# Side-chain substitutions in a minibinder against a DUF1877 family protein

A phenylalanine at the end of an alanine-rich helix was the only aromatic residue in the binding site on the target, a bacterial DUF1877 family protein. The rest of the site consisted largely of small or aliphatic residues on two helices, interspersed with a few charged and polar side chains.

Target sequence: MGNKIHVAEVYQVKHHIFDNFNGKSDVINRMLAENCPGLSWEGEDVECSERLEVPRAELGDLIAKIASDKEDFEKWAKLYDIKESADEFIAIIAKWIAFSDQRNDFVVLSWH

Starting sequence of the 63-residue minibinder: SEIEILKNMIETLKYFFKSPFFYLIANIFESMIEEDFEDEKIKKEAIEVLEEIIKEHEEYLNQ

The predicted pose of the binder on its target:
């Protein structure tokens, strides 16, 4: 079943894929970092990180921001060749939140 | 688990309870339950819980 959240642990990893952001990891990581001040990442550069931790509440704030000015999102998406509409992108973020490990106040996003 | 996912949905709807975007989020979550939950008993209970929260939101808007 491809819609379940995968949590990376030493020996138990389940991941869910809700997007088609192939080749856009740097763009997505940068956008998340610019909008989610509590975001943490692995390595030196957020754009190159394969693993992010994003506060769940800040992803909620990002949903509200996108929904409040969908035209601005659409301009950003067009600039970076992001195929999703504002509504589709919001739905993806909502799925990240819903499928995250509730024991944490952050969501783990992993690029594979 | 589907129960843990439902808990996250409920907490998210509480966070957005007074937001003008509440219905957008709630509708997305109901679609996820309908499309992605496998346990029919949990699916039915999850929809009932979300519909009750939606009703509470509507009552809030009407006061």
């Amino acid at each position: 079943m491809g819609n379940k959240i995968h949590v990376a642990e030493v020996y138990q990893v389940k991941h869910h894929i809700f997007d088609n952001f192939n080749g856009k990891s740097d763009v997505i990581n940068r956008m998340l970092a610019e909008n989610c001040p509590g975001l943490s990442w692995e390595g030196e550069d957020v754009e190159c990180s394969e693993r992010l931790e994003v506060p769940r509440a800040e992803l909620g704030d990002l949903i509200a921001k996108i929904a409040s000015d969908k035209e601005d999102f659409e301009k950003w998406a067009k600039l970076y060749d992001i195929k999703e509409s504002a509504d589709e992108f919001i739905a993806i973020i909502a799925k990240w939140i819903a499928f995250s490990d509730q024991r944490n106040d952050f969501v783990v996003l992993s690029w594979h | 688990s589907e129960i843990e996912i439902l808990k996250n949905m409920i907490e998210t709807l509480k966070y957005f309870f007074k937001s003008p975007f509440f219905y957008l989020i709630a509708n997305i979550f109901e679609s996820m339950i309908e499309e992605d939950f496998e346990d029919e008993k949990i699916k039915k209970e999850a929809i009932e819980v979300l519909e009750e929260i939606i009703k509470e939101h509507e009552e809030y808007l009407n006061q």

All structures and binding outcomes described here were predicted by computation, and none came from an experiment.

The starting design met the target with two helices. On helix 1, Ile5, Lys7, Asn8, Met9 and Thr12 lay along the target stretch from Ile97 to Gln102, while Tyr15 and Phe16 reached target Asp61 and Gly60. Helix 2 presented a nonpolar row of Phe21, Leu24, Ile25, Ile28, Phe29 and Met32. Each step below altered the current lead, meaning the best binder design up to that point, and was judged against it.

## Step 1: N8L+M32F

The paired substitution N8L+M32F scored below the starting design. Binder Asn8 had formed hydrogen bonds to the backbone of target Ala98 and Ser100, and binder Met32 had rested against target Lys95 and Phe99. The variant could not be placed reliably on the target. A leucine side chain cannot form hydrogen bonds, and phenylalanine is bulkier and stiffer than methionine, so either change might have been responsible.

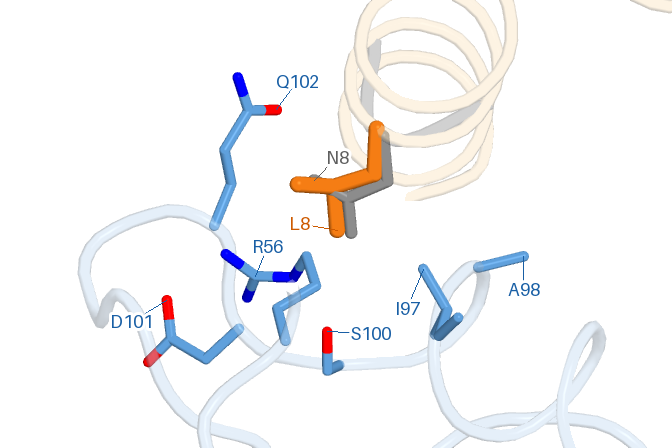
N8L in the variant overlaid on the earlier design's pose, with the old side chain gray, the new one orange, and target residues including Ala98, Ser100 and Gln102 blue. Here and below, any dashes link polar atoms that lie close in one sampled model; the description keeps to bonds found in a majority of the models.

## Step 2: F21W

F21W left predicted affinity about the same and was not kept. On binder helix 2, Phe21 had spanned target Ala64, Ala67 and Ser68, whereas tryptophan touched only Ala67. The larger ring seemed to be tolerated over these small side chains but found no additional partner.

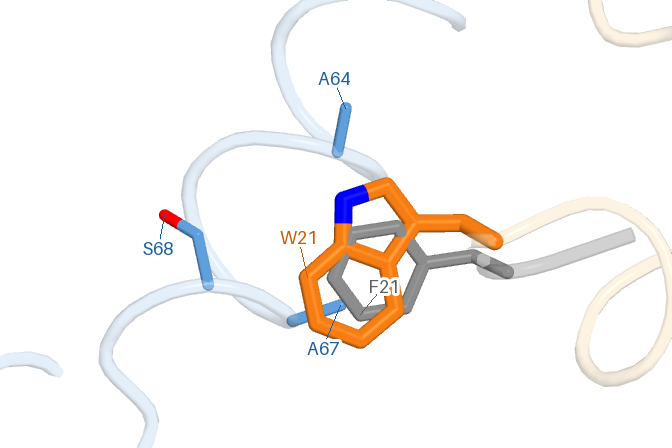
F21W beside target Ala64, Ala67 and Ser68.

## Step 3: K7E

With K7E, the design scored level with the current lead, which stayed in place. Lys7 of binder helix 1 had leaned against Gln102 in a target loop. Glutamate preserved that contact and added a hydrogen bond to the same residue. Exposed polar groups already bond with water, which may explain why the new bond brought no clear benefit.

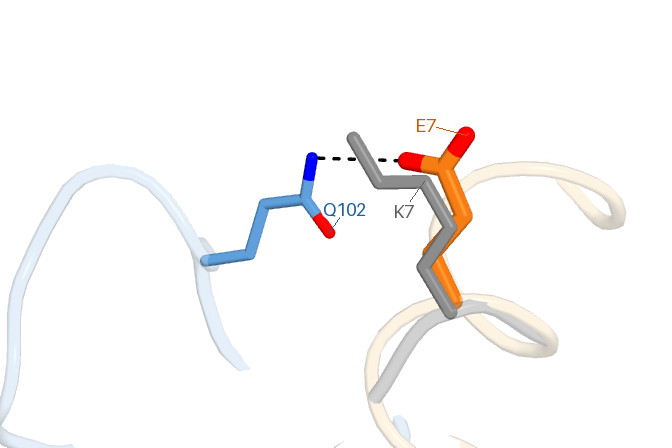
K7E next to target Gln102.

## Step 4: N8K

Predicted affinity fell with N8K. The short amide of binder Asn8 had bonded to the target backbone at Ala98 and Ser100, where a helix gave way to a loop, and with lysine no dependable binding arrangement emerged. Lysine can donate hydrogen bonds, but it is longer, more flexible and charged. This single substitution suggested that the position needed a particular reach and geometry as well as polarity.

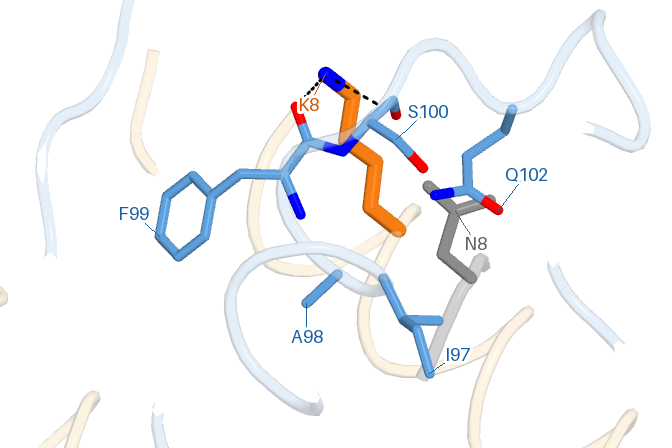
N8K alongside target Ile97, Ala98, Phe99, Ser100 and Gln102.

## Step 5: K7R

K7R made no appreciable difference to predicted affinity. Arginine lay against target Gln102 just as lysine had. Since both positive and negative side chains had now served equally well, charge at binder position 7 appeared to matter little, and Lys7 was retained.

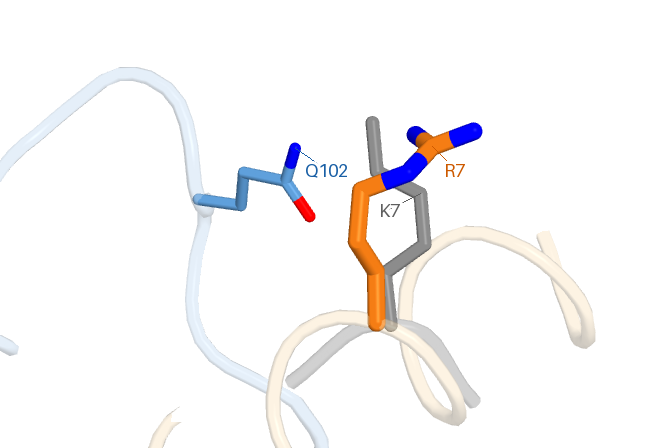
K7R with target Gln102.

## Step 6: Y15H

The Y15H variant was a comparable predicted binder and did not replace the current lead. Tyr15 on binder helix 1 had formed a hydrogen bond with target Asp61. The shorter histidine settled against target Ala57 instead, while binder Phe16 gained contact with Asp61. The new packing may have offset the lost bond, or that bond may have contributed little.

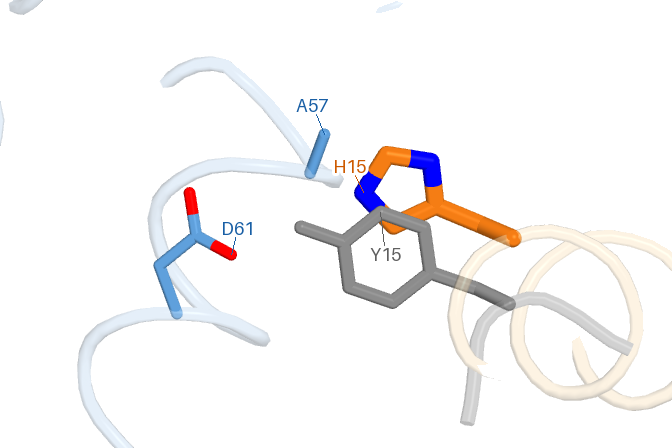
Y15H near target Ala57 and Asp61.

## Step 7: Y15N+F29M

Y15N+F29M was expected to reduce affinity. It removed an aromatic ring from each binder helix: Tyr15, which had bonded to target Asp61, and Phe29, which had covered target Ala94. The resulting complex was too uncertain to interpret. Asparagine might have fallen short of Asp61, or methionine might have covered the alanine less well than a flat ring, but the two effects could not be separated.

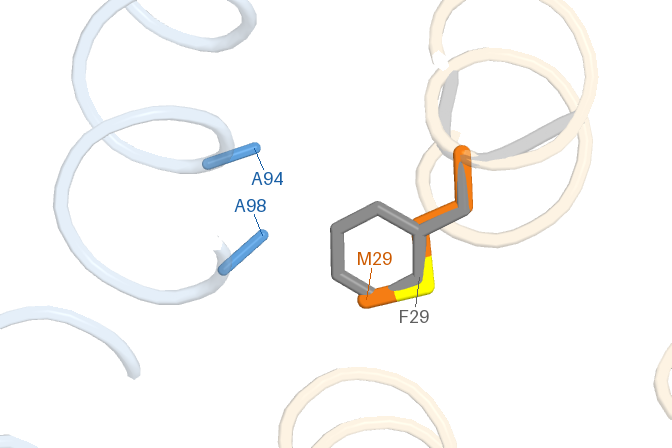
F29M near target Ala94 and Ala98, with the variant superimposed on the earlier design's pose.

## Step 8: I5L

I5L produced a poorer predicted binder. Ile5, near the start of binder helix 1, had fitted against target Ala98 and Phe99, and the leucine variant had no well-defined position on the target. The two residues are isomers that differ in where the side chain branches, so shape probably mattered here in addition to hydrophobicity.

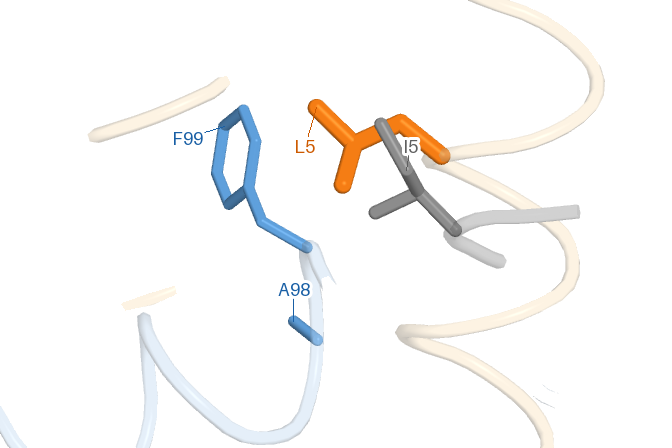
I5L beside target Ala98 and Phe99.

## Step 9: I28S

When I28S was introduced, predicted affinity fell. Ile28 had sat in the middle of the nonpolar face of binder helix 2, in contact with target Ala91. No trustworthy complex was obtained with serine. A small polar residue facing an alanine would plausibly leave a gap and place a hydroxyl group in nonpolar surroundings.

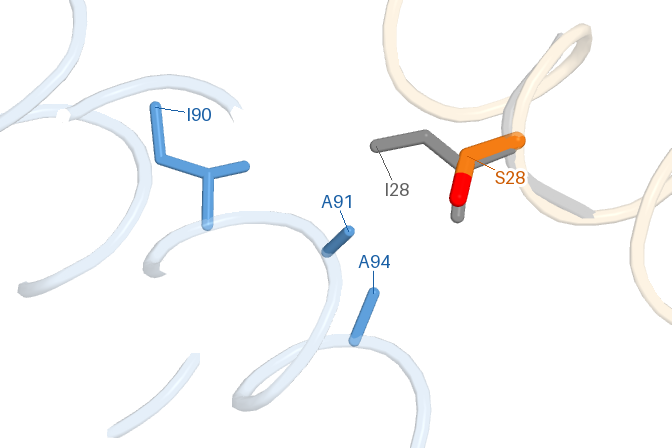
I28S with target Ile90, Ala91 and Ala94, the variant overlaid on the earlier design's pose.

## Step 10: E38D

The E38D variant scored below the current lead. Glu38 lay in a binder loop and had made no persistent contact with the target, yet shortening it by one methylene group left the binding mode unresolved. The interface contacts did not explain this result.

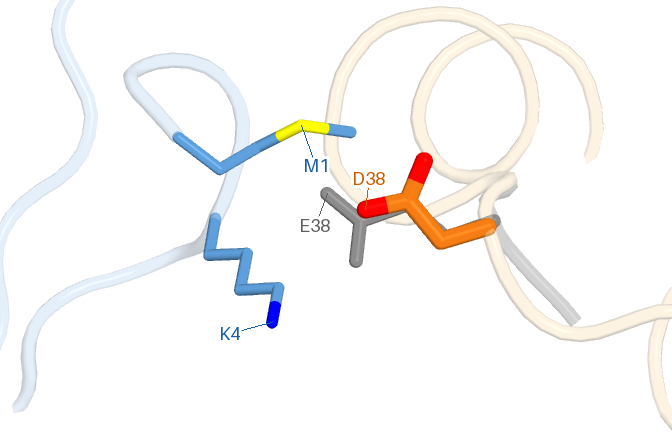
E38D with target Met1 and Lys4, the variant superimposed on the earlier design's pose.

## Step 11: N8W

N8W was expected to reduce affinity. A bulky indole replaced the binder amide that had bonded to the backbone of target Ala98 and Ser100, and the variant found no convincing fit. Together with the lysine result, this suggested that the end of the target helix suited a compact side chain able both to donate and to accept hydrogen bonds.

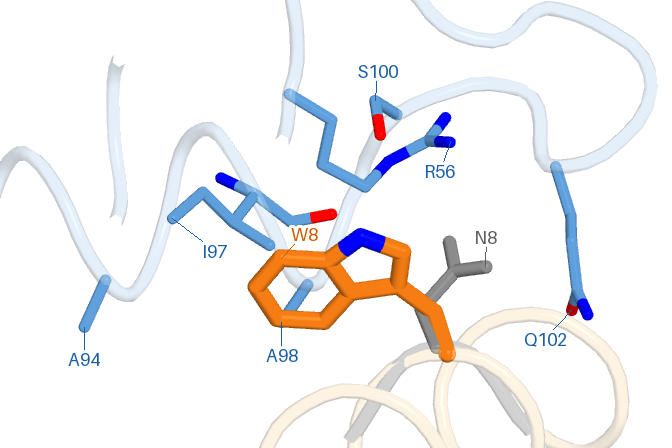
N8W among target residues including Arg56, Ala98, Ser100 and Gln102, with the variant placed on the earlier design's pose.

## Step 12: F16G

F16G gave a poorer predicted binder than the current lead. The ring of binder Phe16 had lain over target Gly60, and without it the placement of the binder became uncertain. A glycine leaves a shallow hollow on a helix that a large opposing side chain can fill. The substitution probably emptied that space, and it may also have destabilized binder helix 1.

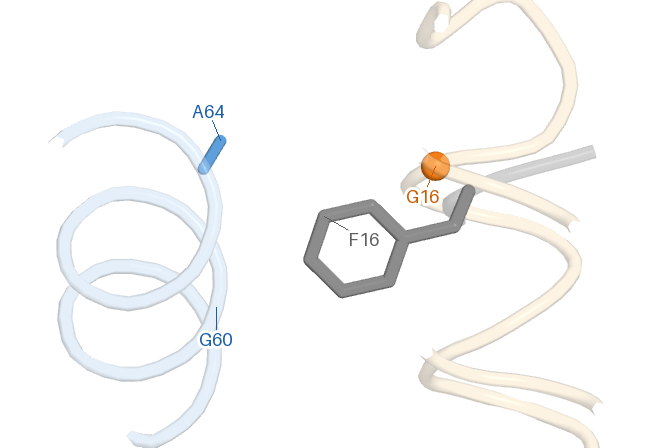
F16G opposite target Gly60 and Ala64.

## Step 13: E38I

Predicted affinity held steady with E38I, which was not carried forward. Like glutamate, isoleucine at this binder loop position had no lasting contact with the target. The negative charge therefore seemed dispensable, and the result of step 10 may have reflected something particular to aspartate, such as its preferred loop conformations.

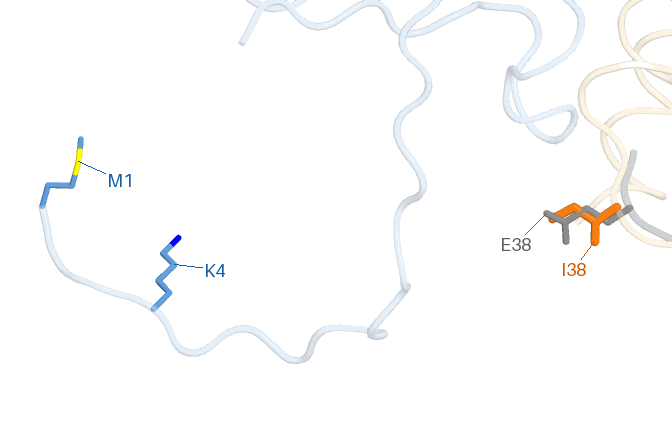
E38I shown with target Met1 and Lys4.

## Step 14: M32Q

M32Q lowered predicted affinity. Met32 on binder helix 2 had nestled against target Lys95 and Phe99, whereas the glutamine variant could not be positioned with any certainty. Glutamine is similar in length but ends in a polar amide. The phenylalanine ring and the hydrocarbon stem of the lysine apparently favored a nonpolar neighbor.

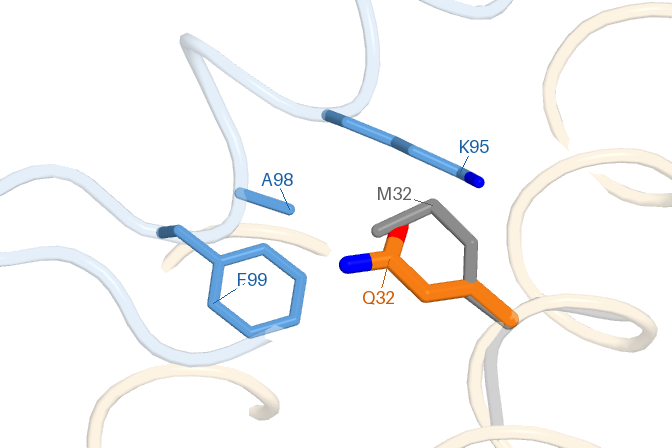
M32Q near target Lys95, Ala98 and Phe99, with the variant overlaid on the earlier design's pose.

## Step 15: L24Q+M32E

The combination L24Q+M32E scored below the current lead, which was still the starting design. Binder Leu24 had touched target Ile90, and binder Met32 had touched target Lys95 and Phe99. With both positions made polar, no reliable complex was predicted, although glutamate could in principle have paired with Lys95. Lost hydrophobic packing was a likely cause, in keeping with step 14, but the share due to each substitution remained unknown.

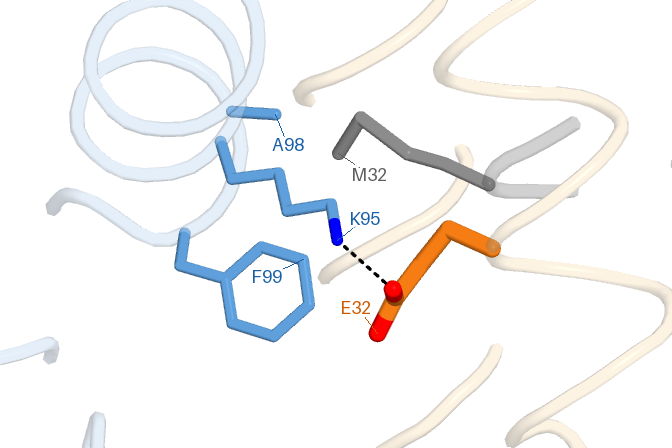
M32E beside target Lys95, Ala98 and Phe99.

## Step 16: I28L

Predicted affinity rose with I28L, and this variant became the current lead. Where binder Ile28 had contacted target Ala91, leucine reached both Ala91 and Ala94, a helical turn apart. Binder Glu4 also came into contact with target Gln102. Leucine branches farther from the backbone, which may have spread its methyl groups more effectively over the alanines. Read alongside I28S, the result pointed to a need for nonpolar bulk of a suitable shape.

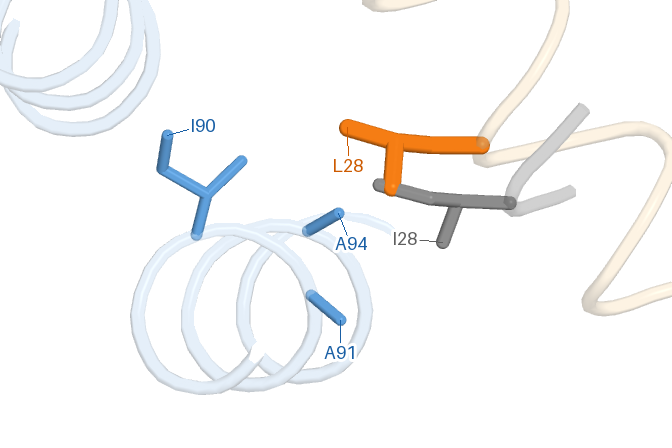
I28L facing target Ile90, Ala91 and Ala94.

## Step 17: F21K

Adding F21K to the I28L design gave a poorer predicted binder, so Phe21 stayed. Lysine kept the contact with target Ala64 and formed a salt bridge with target Asp61, but gave up Ala67 and Ser68. The contact between binder Glu4 and target Gln102 also disappeared. Since tryptophan had been tolerated with fewer partners, the ion pair seemed a poor exchange for a broad aromatic surface.

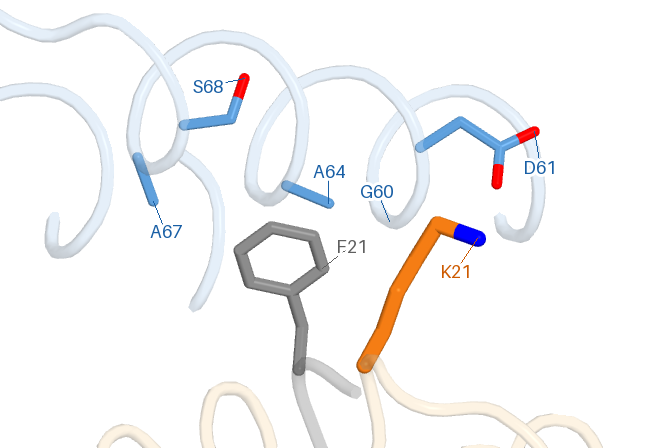
F21K with target Gly60, Asp61, Ala64, Ala67 and Ser68.

## Step 18: M32I+D36E

M32I+D36E was expected to enhance affinity greatly, and both substitutions joined I28L in the current lead. On binder helix 2, Ile32 contacted target Ala94, Lys95 and Phe99, as methionine had in the preceding lead. Binder Glu36 kept the salt bridge that aspartate had made with Lys95 and also reached Phe99. Elsewhere, binder Phe16, Leu28 and Phe29 gained contacts with target Asp61, Ile63 and Ile97, respectively.

Isoleucine is nonpolar and less flexible than methionine, while glutamate is longer than aspartate and better suited to a helix. Together they may have seated helix 2 more closely, but neither was tested alone, so the gain could be assigned only to the pair.

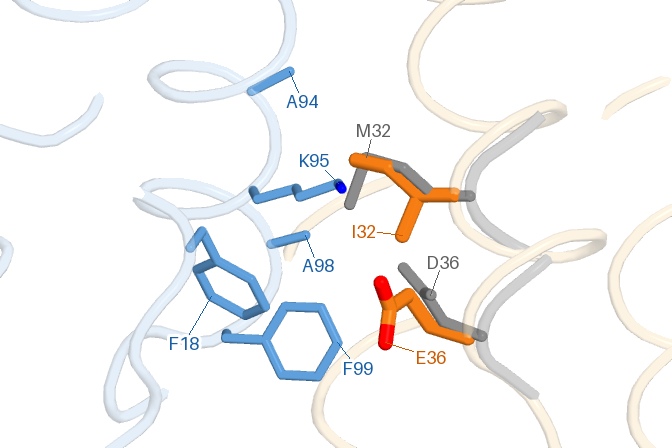
M32I+D36E with target Phe18, Ala94, Lys95, Ala98 and Phe99.

## Step 19: T12I

The T12I variant scored above the current lead and replaced it. Thr12 on binder helix 1 had touched target Ile97, and isoleucine kept that partner while extending to target Arg56. Binder Asn8 gained a hydrogen bond to the backbone of Ile97. Binder Tyr15 packed against target Asp61 and recovered the hydrogen bond seen in the starting design. In exchange, binder Phe16 lost contact with Asp61, and binder Phe21 with target Ala67. Replacing a hydroxyl with an ethyl group probably gave a better match to Ile97 and the aliphatic stem of Arg56.

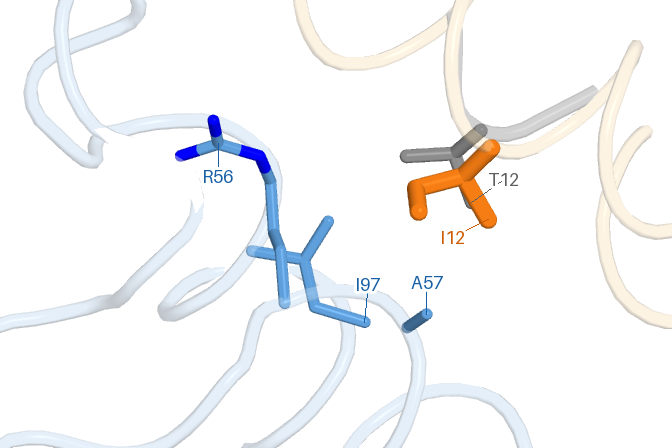
T12I near target Arg56, Ala57 and Ile97.

## The final design

The best design carried T12I+I28L+M32I+D36E. It was a far better predicted binder than the starting design, and its interface was modelled with confidence.

Final sequence: SEIEILKNMIEILKYFFKSPFFYLIANLFESIIEEEFEDEKIKKEAIEVLEEIIKEHEEYLNQ

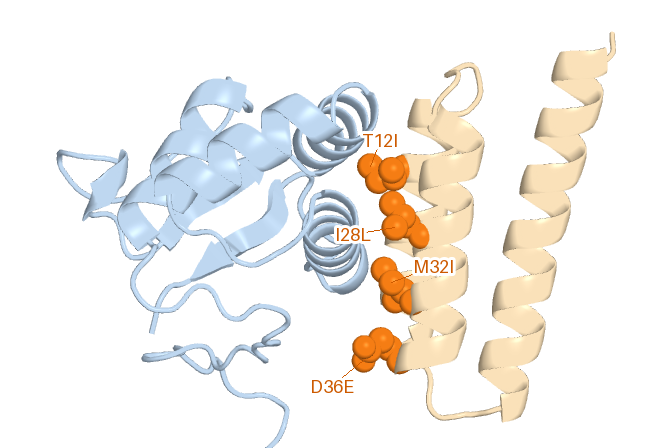
The whole final complex, with the target pale blue, the binder pale orange, and the side chains that differ from the start as orange spheres.

## What the target wanted from a binder

The predictions favored well-shaped nonpolar side chains over the target's small helical residues. On binder helix 2, these were an aromatic ring at position 21 near target Ala64, leucine at 28 over target Ala91 and Ala94, and a hydrophobic residue at 32 beside target Lys95 and Phe99, best realized as Ile32 together with Glu36. On helix 1, they were Ile5 against target Ala98 and Phe99, Ile12 against target Arg56 and Ile97, and Phe16 over target Gly60. Branching preferences were local, with isoleucine favored over leucine at position 5 and the reverse at 28.

Among polar contacts, the predictions most clearly supported keeping binder Asn8, which bonded to the target backbone at Ile97, Ala98 and Ser100. The final model also had salt bridges from binder Glu11 to target Arg56 and from binder Glu35 and Glu36 to target Lys95, although their separate contributions were untested. Binder position 7 accepted either charge, and position 15 accepted histidine in place of tyrosine.

The predictions argued against lysine at binder position 21, serine at 28, polar residues at 32, glycine at 16, long or bulky replacements for Asn8 and, for unclear reasons, aspartate at 38. Overall, they favored preserving the backbone hydrogen bonds and refining the hydrophobic fit over adding isolated polar contacts.